# Substitutions in a minibinder against an Actinomycetes PEP-utilising enzyme mobile domain-containing protein

Target sequence: MLGSTFDRMANNARITRNLPSGALVGHPASPGRAKGRVRVVDGPEEFSQFQPGEILVAKATAPAWTPLFTHAAAVVTDGGTLAAHASLVAREYGIPAVVGVGNATELLRTGQLVTVDGSAGTVEVECTAVELKGTAELPEPGA

Starting binder: SVEELIERAERIVKESKEYLAFLKKNANEEDYISNKTLMKFFLEAYQNLQRDLKKKNEAEKEQLLREHLEDFEKMLRAFKKAYEKYAAQ

Predicted starting complex, target first:
């Protein structure tokens, strides 16, 4: 029933990594792209669990978290603006960052492979079979 | 007061170092390495705090100290939990 759709599905698969429904969107806090496994960190007591090259995902960060940034391939936060701690520190160290996603810590799980685009303000899950939980309404541009 | 908050930060650092010293002698290698890693992050954050305090007036110092102490207390509790795992033996 899907005669010539194989070619169309293959082309769509190559494009789908940027689909809005499969990507998280936030503020482009620090430019660059990085791919790595998610580590959701709820508080500083969990810092020792963070492995170099992972993507740091947190509700927010604070000054005591700054040392962790040098190990992260990218930083993603639920809260914060372009003036927040995570944004300023990530820019200082040249680490890609997306902040103000709103629900990244609820939708992403430790171990997921993602691509963070700090220039575009997006986080894309690389495994299409791993679906984000729940539906999140992100602020629309201009709203 | 600022002086009281500084003393609290100093006590947390001292107590955390004491827990780590106990863990070095008594914990398995993985638990010790994990807590040593946490201490490395903690001491770097403490050094940053000490540097930043020199640049602040009294009201700014109080805010900066409270922001750091919130996380320092959490790290202290993590060291304490590791200590208690081995001290009960």
């Amino acid at each position: 029933m899907l005669g010539s759709t194989f070619d169309r599905m293959a082309n769509n698969a190559r494009i789908t990594r940027n689909l809005p429904s499969g990507a998280l969107v936030g503020h482009p806090a620090s430019p660059g792209r990085a791919k790595g496994r998610v580590r959701v960190v709820d508080g500083p007591e969990e810092f020792s669990q963070f492995q170099p090259g992972e993507i740091l995902v947190a509700k927010a960060t604070a000054p005591a978290w700054t040392p962790l940034f040098t190990h992260a391939a990218a930083v993603v936060t639920d809260g914060g603006t372009l003036a927040a701690h995570a944004s300023l520190v990530a820019r200082e160290y040249g680490i890609p960052a997306v902040v103000g996603v709103g629900n990244a810590t609820e939708l992403l799980r430790t171990g997921q492979l993602v691509t963070v685009d700090g220039s575009a303000g997006t986080v894309e899950v690389e495994c299409t079979a791993v679906e984000l939980k729940g539906t999140a309404e992100l602020p629309e541009p201009g709203a | 007061s600022v002086e009281e908050l500084i003393e609290r930060a100093e006590r947390i650092v001292k107590e955390s170092k004491e827990y780590l010293a106990f863990l070095k002698k008594n914990a398995n290698e993985e638990d010790y390495i994990s807590n040593k890693t946490l201490m490395k992050f903690f001491l770097e954050a403490y050094q940053n705090l000490q540097r930043d305090l020199k640049k602040k007036n009294e009201a700014e110092k109080e805010q900066l100290l409270r922001e750091h102490l919130e996380d320092f207390e959490k790290m202290l509790r993590a060291f304490k939990k590791a200590y208690e795992k081995y001290a009960a033996q």

All structures and binding outcomes here are predictions from modeled interfaces, not measurements.

## Round 1: Phe41→Asp

Phe41, on the binder's second helix, packs against target Phe47, Pro67, Leu68 and His71. Relative to the starting design, which is the first template, Phe41→Asp makes a poorer predicted binder. The variant has no reliable pose, probably because a short, charged side chain cannot cover this largely nonpolar patch.

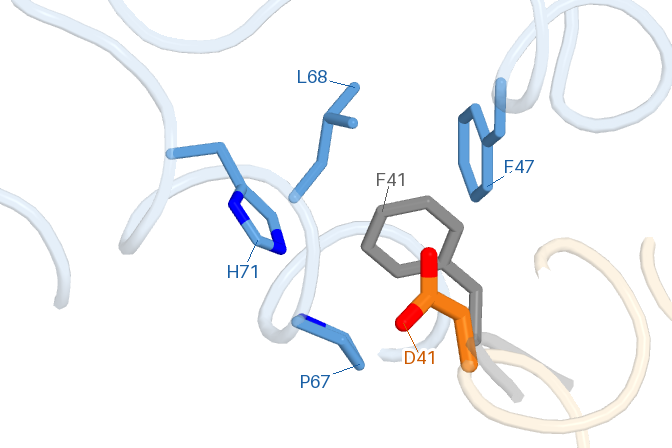
Phe41→Asp overlaid on the template's pose, with the old side chain gray, the new one orange and target Phe47, Pro67, Leu68 and His71 blue. Here and below, any dashes link polar atoms that lie close in one sampled model; the text goes by what most predictions agree on, which may be fewer bonds.

## Round 2: Glu44→Gln + Ala78→Leu

Binder Glu44, on helix 2, rests on target Pro67, while binder Ala78, on helix 3, meets target Glu45. The pair is predicted to be unfavorable for binding. No convincing complex emerges, and either the lost charge or the added bulk could be responsible.

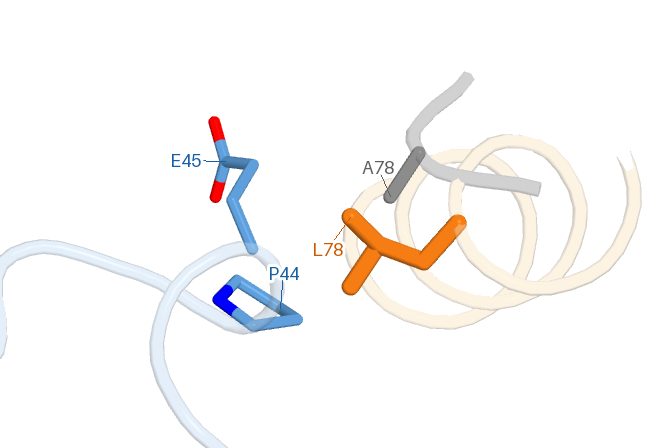
Ala78→Leu beside target Pro44 and Glu45.

## Round 3: Asp71→Leu + Ala78→Lys

On binder helix 3, Asp71 packs against target Pro44 and Ala64 and hydrogen-bonds to Trp65, while Ala78 touches target Glu45. Incorporating both substitutions is expected to reduce affinity. The docking becomes uncertain. Leucine's side chain cannot form the hydrogen bond, a plausible cost, though the lysine may also contribute.

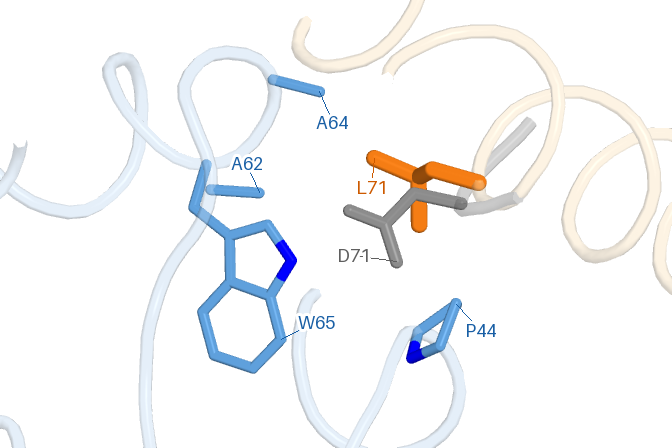
Asp71→Leu with target Pro44, Ala62, Ala64 and Trp65.

## Round 4: Leu38→Ala

Leu38, on binder helix 2, only grazes target Pro44, Phe47 and Ser48. The computed binding call for Leu38→Ala is a loss. The variant finds no dependable pose. Such light contacts hardly explain this, but leucine may fill the interface edge or support the binder's own helices.

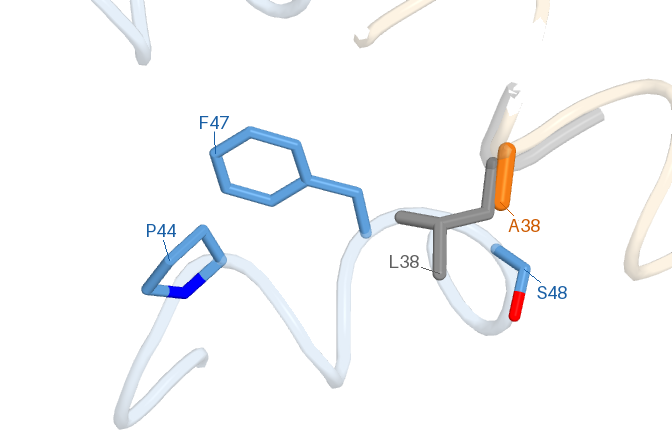
Leu38→Ala overlaid on the template's pose, near target Pro44, Phe47 and Ser48.

## Round 5: Ala45→Met + Met75→Asn

Binder Ala45, on helix 2, lies against target Ala64 and Pro67, and binder Met75, on helix 3, covers target Pro44. Placed in the template, these substitutions shift predicted binding unfavorably. The model cannot place the binder with confidence. Methionine may crowd a close contact, or polar asparagine may suit the proline ring poorly.

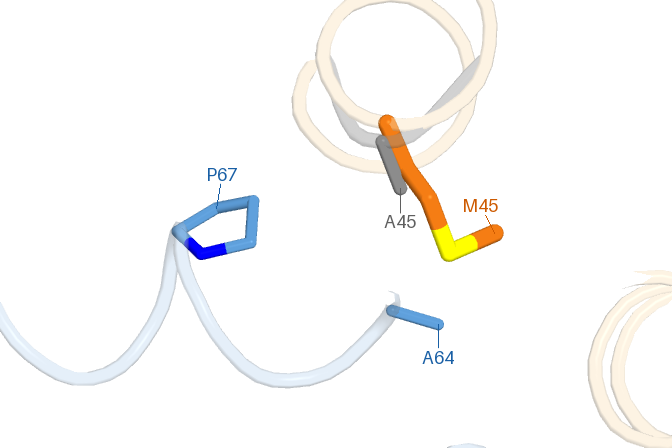
Ala45→Met overlaid on the template's pose, facing target Ala64 and Pro67.

## Round 6: His68→Tyr + Ala78→Val

On binder helix 3, His68 packs against target Pro63 and Ala64, and Ala78 against target Glu45. This variant is predicted to bind far more tightly and becomes the template. Both new residues keep the same partners. Tyrosine may cover the nonpolar proline and alanine better, and valine adds a little bulk, but this round cannot divide the credit.

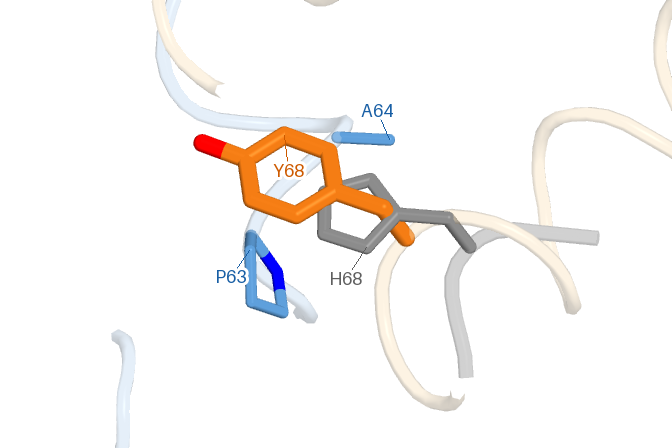
His68→Tyr against target Pro63 and Ala64.

## Round 7: Phe41→Met + Lys74→Arg

Binder Phe41 contacts target Phe47, Pro67, Leu68 and His71, while Lys74, on binder helix 3, lies on target Pro44. Relative to the template, the pair makes a poorer predicted binder. Met41 keeps all its partners except His71, and Arg74 retains Pro44 and adds a salt bridge to target Glu45. Methionine's flexibility may be costly, and an exposed salt bridge often gains little over contact with water.

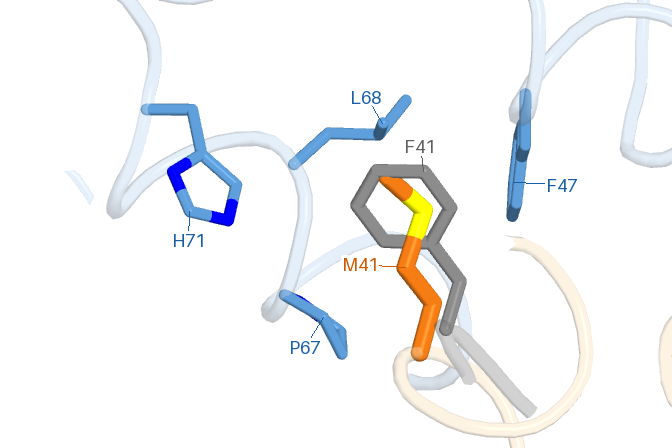
Phe41→Met with target Phe47, Pro67, Leu68 and His71.

## Round 8: Ser34→Leu + Leu38→Val

On binder helix 2, Ser34 hydrogen-bonds to target Ser48, and Leu38 packs against target Phe47 in this template. The combination is computed to be strongly unfavorable for binding. No settled pose remains. Losing the hydroxyl at 34 or shortening the side chain at 38 could each matter, and the latter would echo round 4.

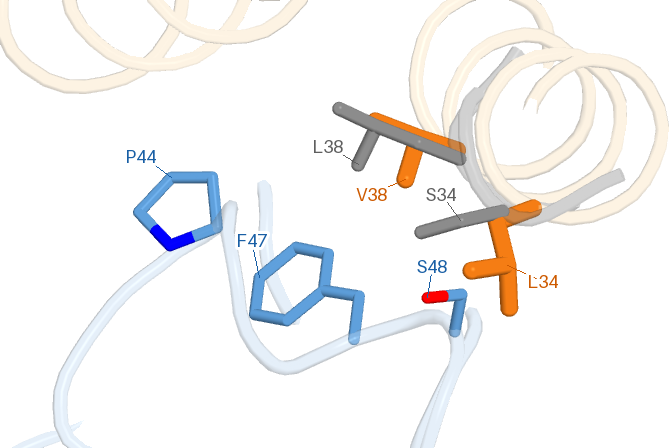
Ser34→Leu + Leu38→Val near target Pro44, Phe47 and Ser48.

## Round 9: Leu38→Ile + Lys74→Arg

Binder Leu38 leans on target Phe47, and binder Lys74 on target Pro44. Incorporating this pair is expected to reduce affinity sharply. The binder's placement is unreliable. Isoleucine matches leucine in size but branches nearer the backbone, which may spoil the fit. Arg74 also appears in round 7, however, so it remains a suspect.

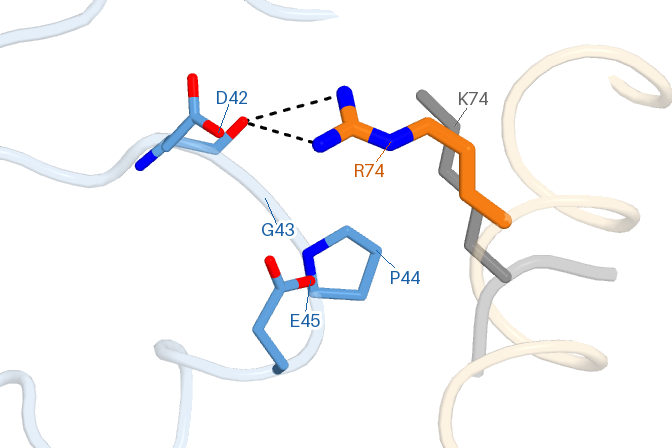
Lys74→Arg beside target Asp42, Gly43, Pro44 and Glu45.

## Round 10: Phe41→Ile

Binder Phe41 spans target Phe47, Pro67, Leu68 and His71. The predicted binding call for Phe41→Ile is a gain, and the substitution is carried forward. Ile41 keeps the first three partners and lets go of His71, so neither that contact nor an aromatic ring is required. Met41 reaches the same three residues, which suggests that isoleucine's compact, less flexible shape matters, although methionine is tested only alongside Arg74.

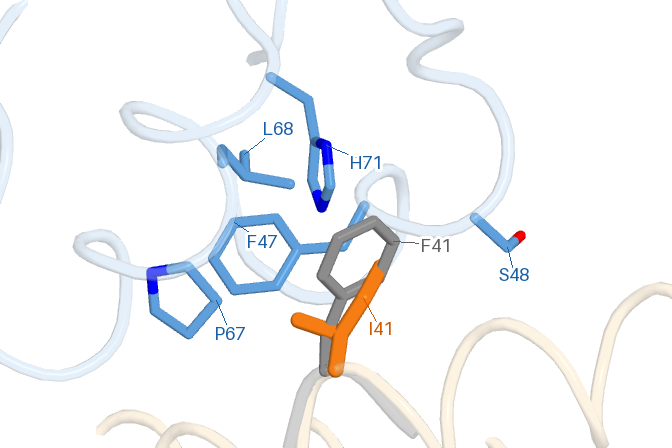
Phe41→Ile with target Phe47, Ser48, Pro67, Leu68 and His71.

## Round 11: Ala45→Gly

Binder Ala45 sets its methyl group against target Ala64 and Pro67. Placed in the template, glycine shifts modeled binding very unfavorably. Gly45 loses Ala64 and only brushes Pro67. Removing the methyl probably leaves a gap, and glycine may also loosen the helix.

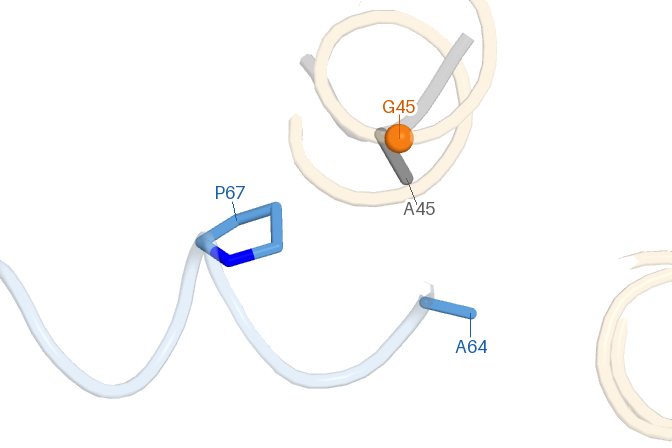
Ala45→Gly opposite target Ala64 and Pro67.

## Round 12: Ser34→Lys + Asn48→Ile

On binder helix 2, Ser34 hydrogen-bonds to target Ser48, while Asn48 makes only faint contact with target Thr66 and Pro67. The variant is predicted to bind more tightly and becomes the template. Lys34 gives up the hydrogen bond and scarcely reaches Ser48, whereas Ile48 packs against both Thr66 and Pro67. That added nonpolar packing is a plausible explanation, though neither substitution is tested alone.

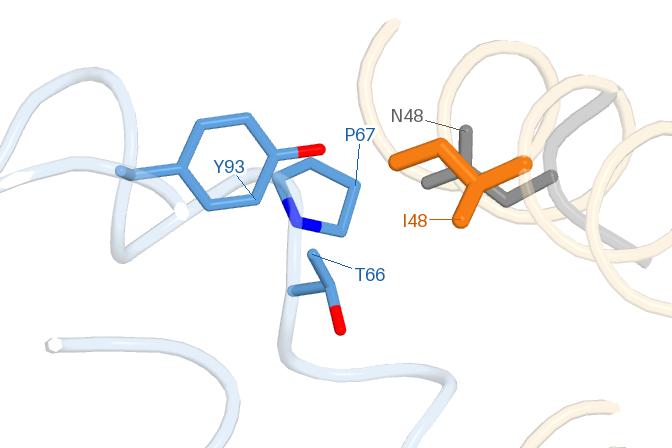
Asn48→Ile with target Thr66, Pro67 and Tyr93.

## Round 13: Asp71→Trp + Phe72→Ile

Binder Asp71 touches target Pro44 and Ala64 and hydrogen-bonds to Trp65, and its neighbor Phe72 packs on target Ala64. Relative to the template, the pair makes a poorer predicted binder.

Trp71 spreads over target Gly43, Pro44, Phe47, Ala64 and Trp65 without the hydrogen bond, and Ile72 has no consistent target contact. Binder Leu38 gains target Pro44, and binder Phe42 gains Pro44 and Phe47. Meanwhile, binder Ile48 loses target Pro67, and binder Met75 loses Pro44 and Phe47. The large indole may push the binder into a different seating, trading away established contacts.

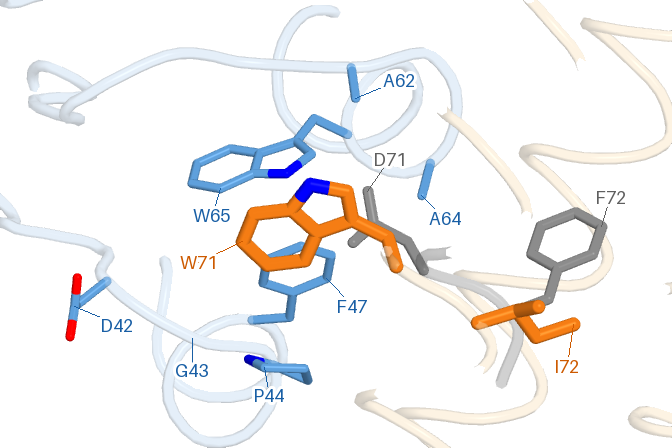
Asp71→Trp + Phe72→Ile with target Pro44, Phe47, Ala64, Trp65 and nearby residues.

## Round 14: Ile41→Val

Binder Ile41 packs against target Phe47, Pro67 and Leu68. Valine is predicted to be strongly unfavorable for binding. It touches the same three residues, so the partners alone do not explain the result. With one carbon fewer, it probably fills the space between them less completely.

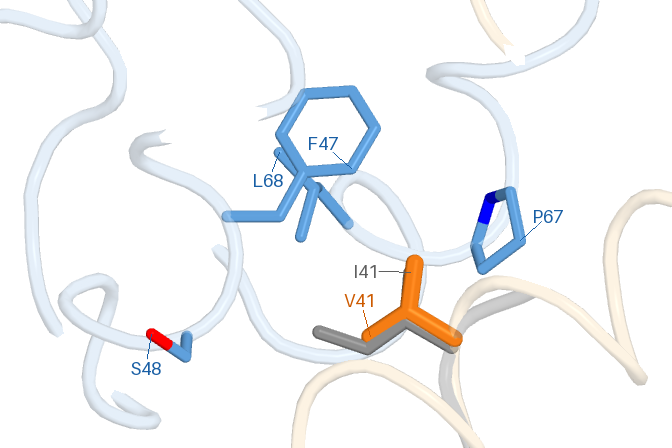
Ile41→Val with target Phe47, Ser48, Pro67 and Leu68.

## Round 15: Tyr68→Met

Binder Tyr68 covers target Pro63 and Ala64. Incorporating methionine is expected to leave affinity about the same, and the template keeps tyrosine. Met68 packs on both residues, suggesting that a sizeable nonpolar surface suffices without a ring or hydroxyl.

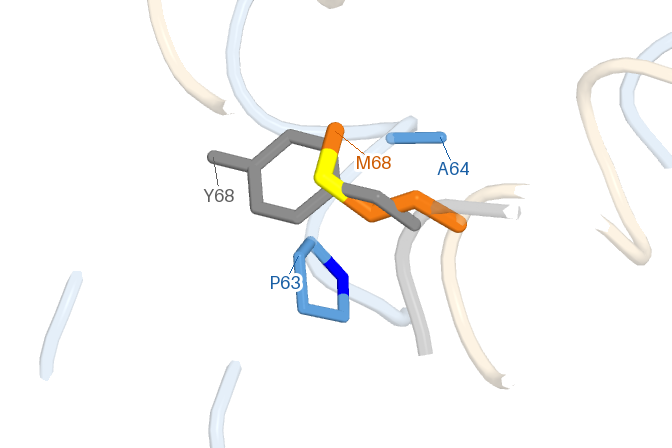
Tyr68→Met against target Pro63 and Ala64.

## Round 16: Tyr68→His

This substitution returns binder Tyr68, which lies over target Pro63 and Ala64, to its starting identity. The computed binding call is a large loss. Histidine keeps both partners, but its small, polar ring probably suits them less well than tyrosine or methionine. This supports a substantial role for Tyr68 in round 6, while leaving Val78's share unknown.

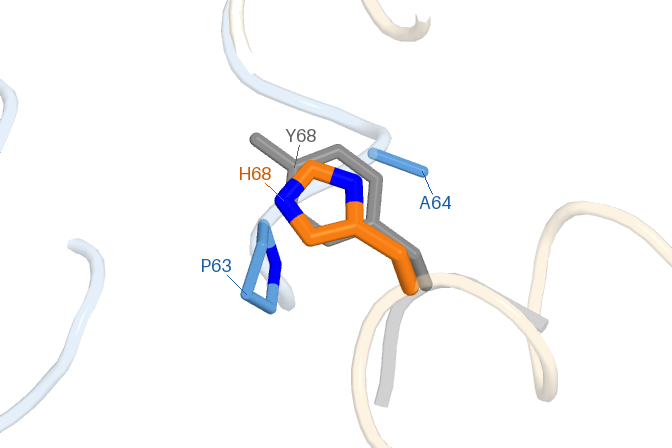
Tyr68→His against target Pro63 and Ala64.

## Round 17: Ala45→Thr + Val78→Leu

Binder Ala45 fits against target Ala64 and Pro67, and binder Val78 against target Glu45. Placed in the template, the pair shifts predicted binding very unfavorably. No trustworthy pose results. Branched, polar threonine may crowd the alanine's site, but Leu78 is also present in round 2 and could share the blame.

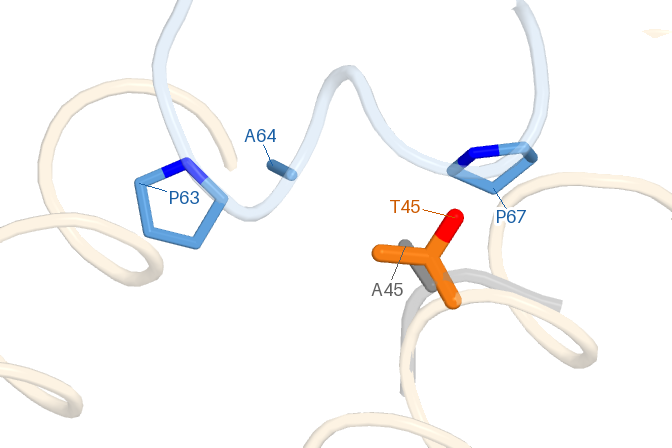
Ala45→Thr overlaid on the template's pose, near target Pro63, Ala64 and Pro67.

## Round 18: Lys34→Tyr

Binder Lys34 makes only glancing contact with target Ser48. The tyrosine variant is predicted to bind far more loosely than the template. Tyr34 hydrogen-bonds to the backbone of target Glu45 and packs on target Ser48, and both it and binder Leu38 form backbone hydrogen bonds with Ser48. These added contacts do not explain the loss.

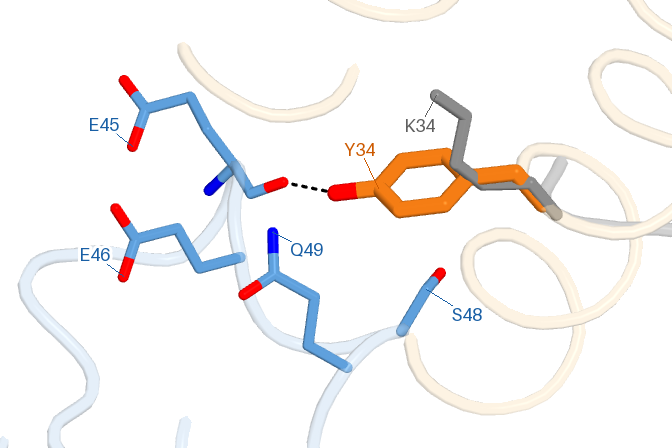
Lys34→Tyr with target Glu45, Glu46, Ser48 and Gln49.

## The final design

The best design is the round 12 template, carrying Ser34→Lys + Phe41→Ile + Asn48→Ile + His68→Tyr + Ala78→Val. Its modeled interface is confident, and its predicted binding is far better than the starting design's.

Final binder: SVEELIERAERIVKESKEYLAFLKKNANEEDYIKNKTLMKIFLEAYQILQRDLKKKNEAEKEQLLREYLEDFEKMLRVFKKAYEKYAAQ

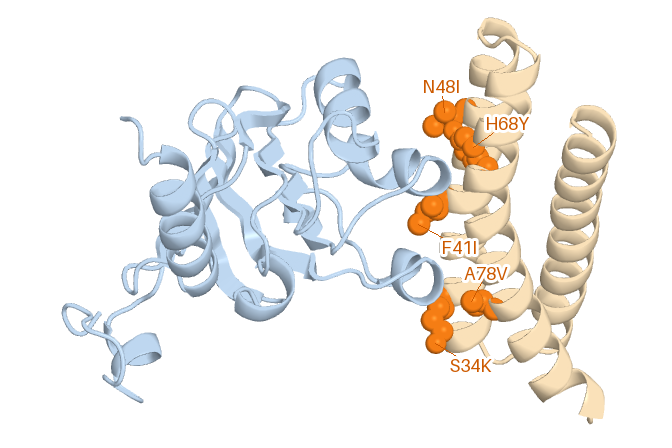
The whole final complex, with the target pale blue, the binder pale orange and the side chains that differ from the start as orange spheres.

## What the target wants from a binder

The predictions favor closely fitted nonpolar side chains on two binder helices, covering the target's helical surface around Pro44, Phe47 and Pro63 to Leu68. On binder helix 2, they favor isoleucine at 41 against target Phe47, Pro67 and Leu68, alanine at 45 against Ala64 and Pro67, and leucine at 38 against Phe47. Ile48, over target Thr66 and Pro67, is supported only together with Lys34.

On binder helix 3, the predictions favor tyrosine or methionine at 68 over target Pro63 and Ala64. Paired substitutions give weaker support for keeping Asp71 with its hydrogen bond to target Trp65, Phe72 on target Ala64, Lys74 and Met75 on target Pro44, and Val78 beside target Glu45.

Single substitutions argue against alanine at binder position 38, aspartate or valine at 41, glycine at 45, histidine at 68 and tyrosine at 34. Larger residues at 45, arginine at 74 and leucine or lysine at 78 lose only in pairs, so they warrant caution. Extra salt bridges and hydrogen bonds at the interface edge do not ensure better predicted binding, whereas a single carbon at 41 or 45 can change it greatly.